User: The target is a bacterial nucleotidyltransferase domain-containing protein: MAVQERRGKTYPIRFTTEEALSRILPLLEQDRRIENAYLFGSRTRKTGHSADIDIAISTVQNFSWEDYYPLYGKLSKILHSDRIDLVWMNEADPILCFEIFKNGKILFYRDPDRLNDFELKYKKRYYDYVLYLNKRRRNREVGL

The starting nanobody, numbered sequentially along its chain, is: EVQLVESGGGLVQAGGSLRLSCVASGITVRDSQLAWYRQPPGNERDWVATIVDEIKVYADSVKGRFTVSRDNAKNTLYLQMNSLEPEDTATYYCWDYNNKIWGQGTLVTVSS

Expert: All structures and binding effects here are computed estimates, untested by experiment.

User: Binder Tyr97, in CDR3, packs against target Ile106, Leu115 and Glu119 and hydrogen-bonds to that glutamate. Does Y97F make the binder stick better?

Expert: No, predicted binding is worse, so the starting design remains the current lead. Phenylalanine lacks the hydrogen-bonding hydroxyl, but no reliable pose emerges, leaving the cause uncertain.

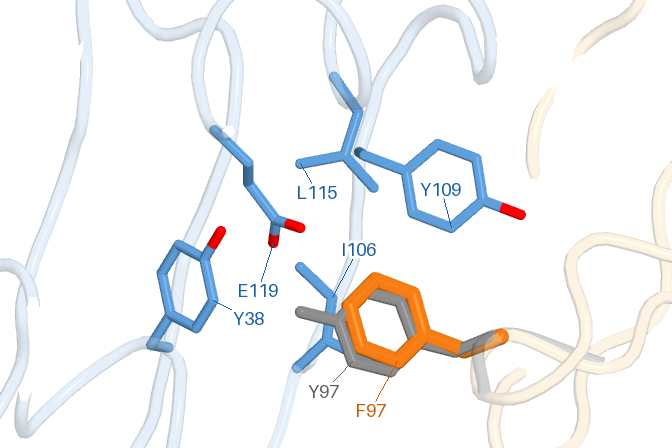
Y97F near target Ile106, Tyr109, Leu115 and Glu119, with the old side chain gray, the new one orange and target residues blue. The close-ups each come from a single predicted structure, whose polar contacts are dashed; the text follows the consensus of the predictions, so the two can differ.

User: Binder Thr28, in CDR1, makes no lasting contact, while Lys100, in CDR3, forms a salt bridge with target Glu119. Does T28N+K100R reduce binding?

Expert: No, predicted binding increases, and both changes are kept. Arg100 retains the bridge and adds a hydrogen bond to target Asn116, while Asn28 stays uninvolved. Arginine's broader charged group plausibly helps, though neither change is tested alone.

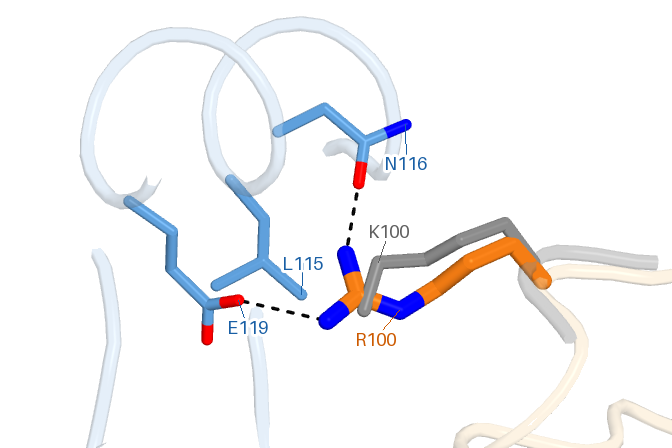
K100R beside target Leu115, Asn116 and Glu119.

User: Binder Gln33, in CDR1, lies against target Lys105 and Ile106, hydrogen-bonding to the latter's backbone. Is Q33F likely to be harmful?

Expert: Yes, it is predicted to be very harmful and is dropped. The variant finds no dependable pose, but a bulky ring unable to make that hydrogen bond probably suits this strand poorly.

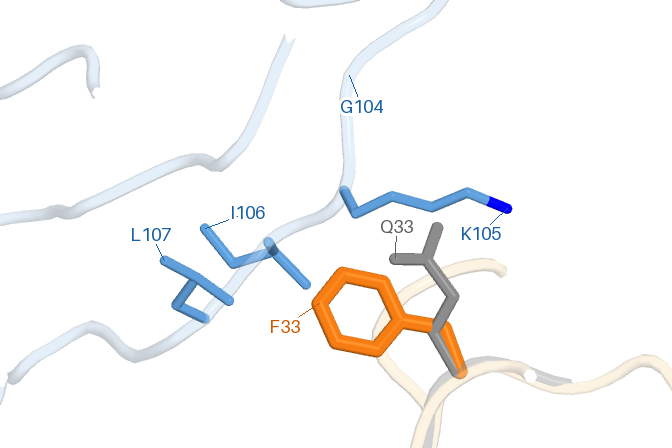
Q33F overlaid on the earlier design's pose, near target Lys105, Ile106 and Leu107.

User: In the current lead, Tyr97 touches target Ile106 and Leu115 and bonds to Glu119. Suppose Y97L is introduced: what happens?

Expert: Predicted binding improves greatly, making this the current lead. Leu97 packs against target Ile106 and Tyr109, and its backbone hydrogen-bonds to Tyr109. Binder Tyr37 stops packing there, but Ile55 and Lys56 reach target Glu18, and Arg100 reaches target Pro112. A compact hydrophobe may let the whole binder settle better, outweighing the lost Glu119 bond.

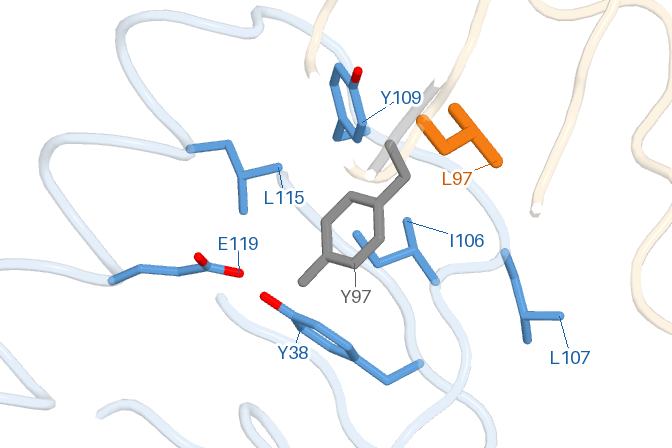
Y97L among target Ile106, Tyr109, Leu115 and Glu119.

User: Binder Trp95, in CDR3, rests on target Tyr109 and Pro112 and hydrogen-bonds to the tyrosine. Good or bad for binding: W95V?

Expert: Good, in the predictions, and it is carried forward. Val95 only grazes target Tyr109, and Leu97 loses its backbone bond. However, binder Arg100 and Trp102 now pack against that tyrosine, with Trp102 also hydrogen-bonding to it. Removing bulk seems to let these neighbours close in.

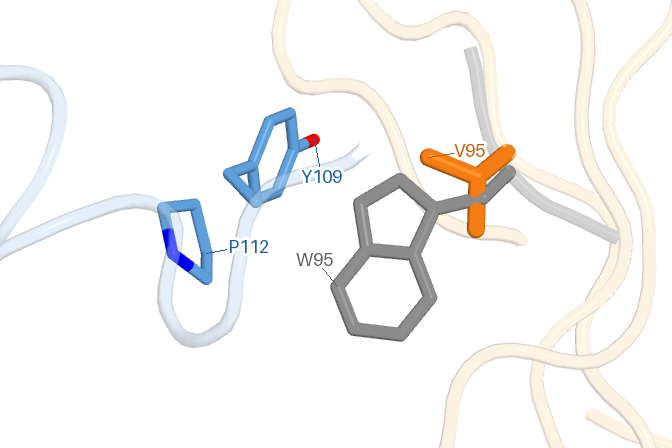
W95V beside target Tyr109 and Pro112.

User: In CDR2, binder Glu54 brushes target Glu18, and the Lys56 backbone hydrogen-bonds to it. Does E54D+K56N strengthen binding?

Expert: No, predicted binding stays roughly where it is, and neither change is kept. Asp54 remains peripheral and Asn56 preserves the bond, presumably because it needs only the backbone.

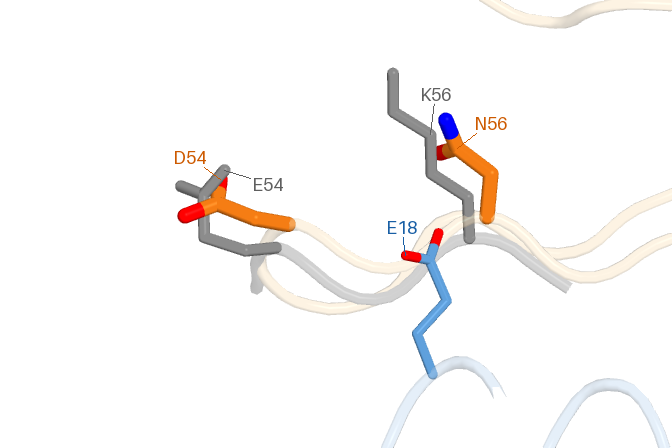
E54D+K56N near target Glu18.

User: Binder Val52, in CDR2, sits against target Lys105. Does V52Q reduce binding?

Expert: Yes, sharply in the predictions, so valine stays. Gln52 still touches target Lys105, but binder Gln33 stops packing there, and Thr50 loses both its packing and its hydrogen bond to the backbone of target Leu107. Binder Asp46 also nears the like-charged target Glu29. The flexible polar side chain may unsettle its neighbours' hold on the strand.

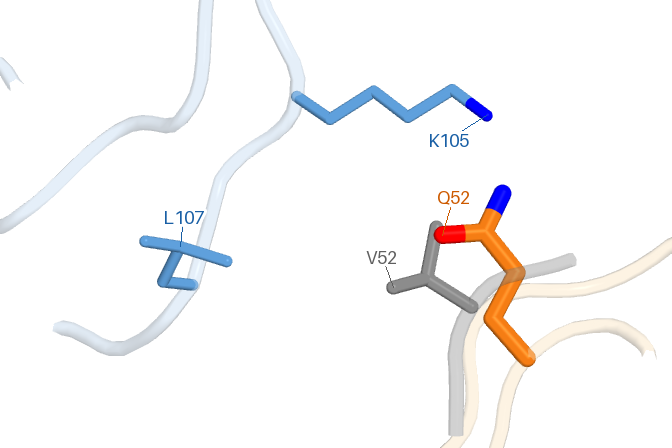
V52Q beside target Lys105 and Leu107.

User: Binder Val95 skims target Tyr109, while Leu97 contacts it and Ile106. Is V95L+L97F likely to be harmful?

Expert: Yes, likely harmful by prediction, and both are discarded. Leu95 packs against target Tyr109, and Phe97 spreads across Ile106, Leu107, Phe108 and Tyr109. Yet binder Arg100 and Trp102 lose their hold on Tyr109. Added bulk may displace them, though the blame cannot be divided between the changes.

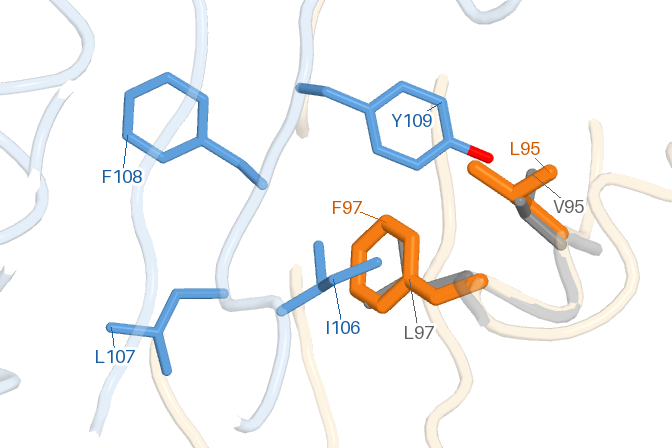
V95L+L97F along target Ile106, Leu107, Phe108 and Tyr109.

User: Suppose L97Y puts tyrosine back where binder Leu97 meets target Ile106 and Tyr109. What happens now that position 95 is valine?

Expert: Binding is expected to weaken, so leucine stays. Tyr97 keeps those contacts and adds packing and a hydrogen bond to the backbone of target Leu107, but binder Arg100 leaves target Pro112. The ring probably disturbs how CDR3 sits, despite its extra contacts.

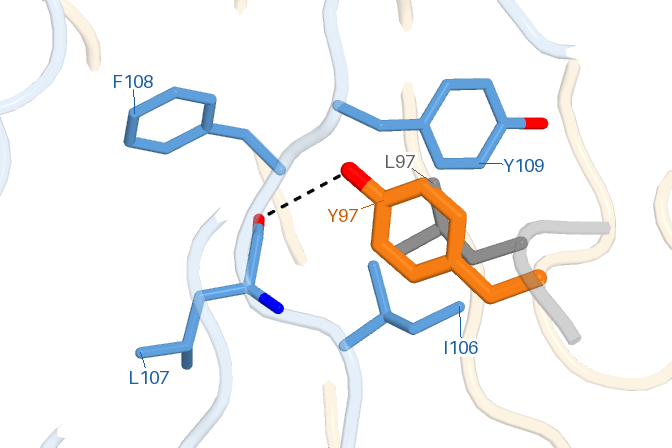
L97Y along target Ile106, Leu107, Phe108 and Tyr109.

User: Binder Lys56 bonds to target Glu18 through its backbone. Good or bad: K56N alone?

Expert: Neither, as modelled, and it is not adopted. Asn56 makes the same bond, suggesting that lysine's positive charge contributes little here.

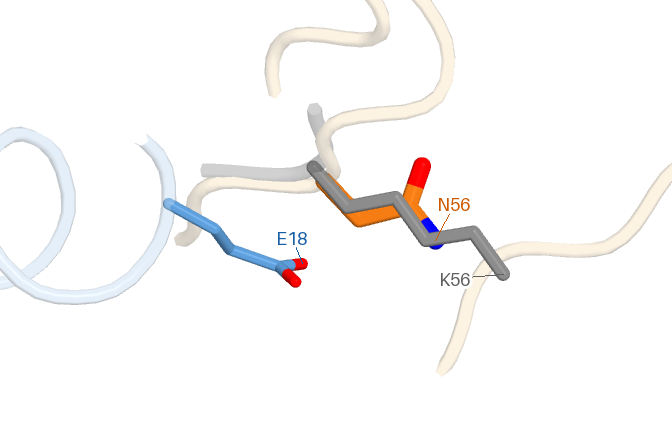
K56N next to target Glu18.

User: Binder Val57, in CDR2, nestles against Leu21 and Leu25 on a target helix. Does V57L tighten binding?

Expert: No, computed binding is about the same, so the current lead stands. Leu57 keeps both contacts and also reaches target Ser22. Valine apparently covers this hydrophobic patch well enough already.

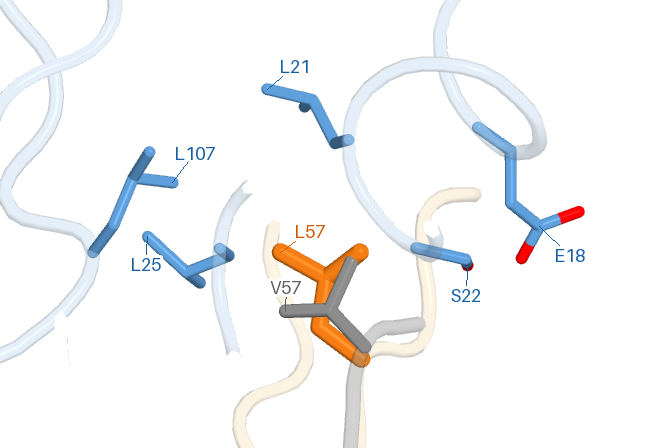
V57L against target Leu21, Ser22 and Leu25.

User: Returning to binder Leu97, which lies against target Ile106 and Tyr109, does L97W reduce binding?

Expert: Yes, the predicted loss is large, and the change is rejected. Trp97 extends to target Leu115, and binder Gln33 and Tyr37 gain packing. However, binder Trp47 leaves target Leu25, Lys56 loses its bond to target Glu18, and Arg100 slips off target Tyr109. Such distant losses suggest that the big ring shifts the whole binder.

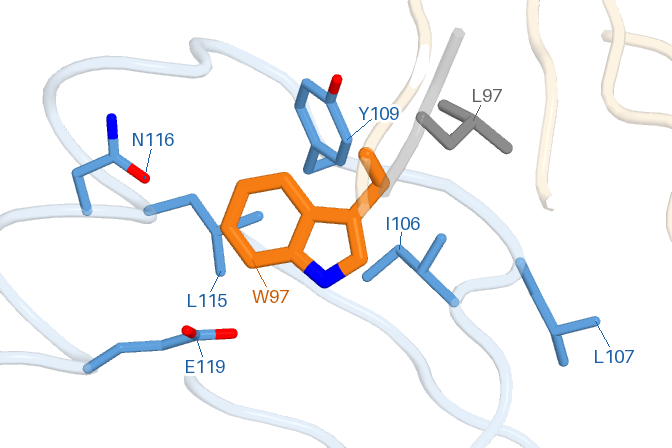
L97W among target Ile106, Tyr109 and Leu115.

User: Binder Arg100 lies along target Tyr109, Pro112 and Leu115, hydrogen-bonds to Asn116 and pairs with Glu119. Is R100S likely to be harmful?

Expert: Yes, predicted binding falls, so arginine is retained. Ser100 loses both polar links and scarcely reaches the other residues, although binder Leu97 gains contact with target Leu107. The site seems to need length and positive charge.

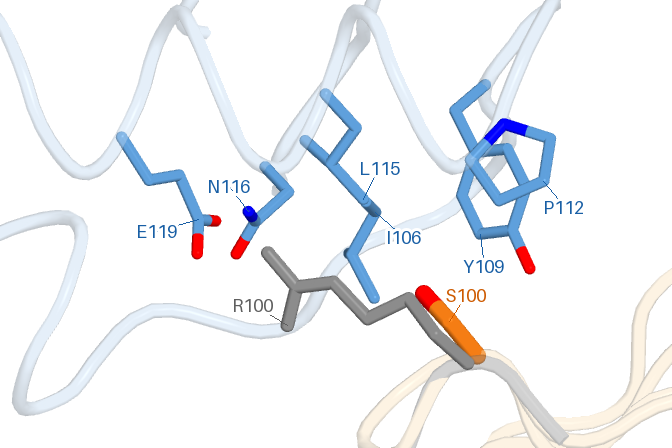
R100S near target Tyr109, Pro112, Leu115, Asn116 and Glu119.

User: Binder Glu54 lightly touches target Glu18, and Val57 covers target Leu21 and Leu25. Suppose E54D+V57L is introduced: what happens?

Expert: Little change is predicted, and the pair is set aside. Asp54 remains marginal, and Leu57 again adds target Ser22. Both swaps preserve the original chemistry, which probably explains the tolerance.

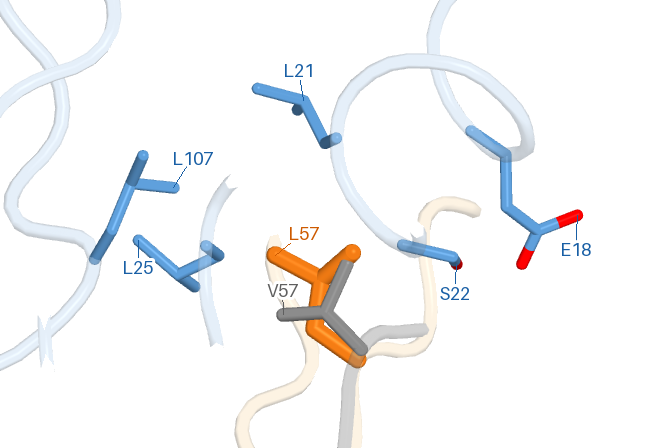
V57L near target Leu21, Ser22 and Leu25.

User: Binder Val52 still rests on target Lys105. Good or bad: V52Y?

Expert: Neither, by prediction, so the current lead is unchanged. Tyr52 keeps that contact, but binder Asp53 loses its salt bridge to target Lys105, Ile55 leaves target Leu21, and Thr50 stops packing on target Leu107. Binder Asp46 approaches target Glu29, as with glutamine, so that alone cannot explain glutamine's penalty. Here Thr50's hydrogen bond and Gln33's packing survive, which may be the difference.

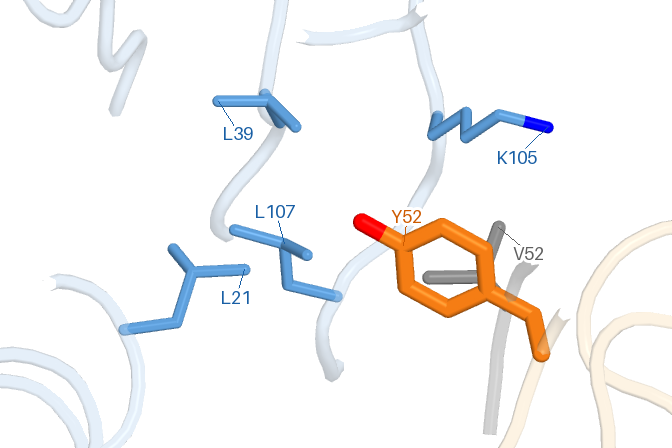
V52Y near target Leu21, Lys105 and Leu107.

User: Which design is best overall?

Expert: The one carrying T28N+W95V+Y97L+K100R, with a confidently modelled interface and far better predicted binding than the start: EVQLVESGGGLVQAGGSLRLSCVASGINVRDSQLAWYRQPPGNERDWVATIVDEIKVYADSVKGRFTVSRDNAKNTLYLQMNSLEPEDTATYYCVDLNNRIWGQGTLVTVSS

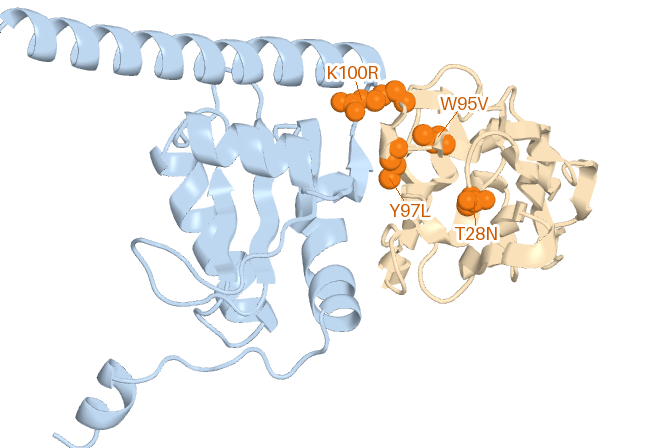
The final complex, with the target pale blue, the binder pale orange and the changed side chains as orange spheres.

User: What does this target want from a binder?

Expert: The predictions favor polar partners along the target strand from Lys105 to Tyr109. Binder Gln33, Thr50 and Tyr37 hydrogen-bond to its backbone, and Asp53 pairs with its lysine. In CDR3, they favor a small residue at 95 and leucine at 97, apparently leaving binder Trp102 and Arg100 room around target Tyr109 and Pro112. Position 100 does best long and positive, reaching target Asn116 and Glu119.

Binder Trp47, Ile55 and Val57 provide hydrophobic cover around target Leu21 and Leu25. Binder Glu44 and Arg45 form salt bridges with target Arg32 and Asp111, though no step tests them. Positions 54, 56 and 57 tolerate the modest swaps tried, without predicted gain.

The predictions argue against aromatic rings at 97, phenylalanine at 33, glutamine at 52 and serine at 100. They also give little reward for enlarging a side chain to add contacts when its neighbours lose theirs.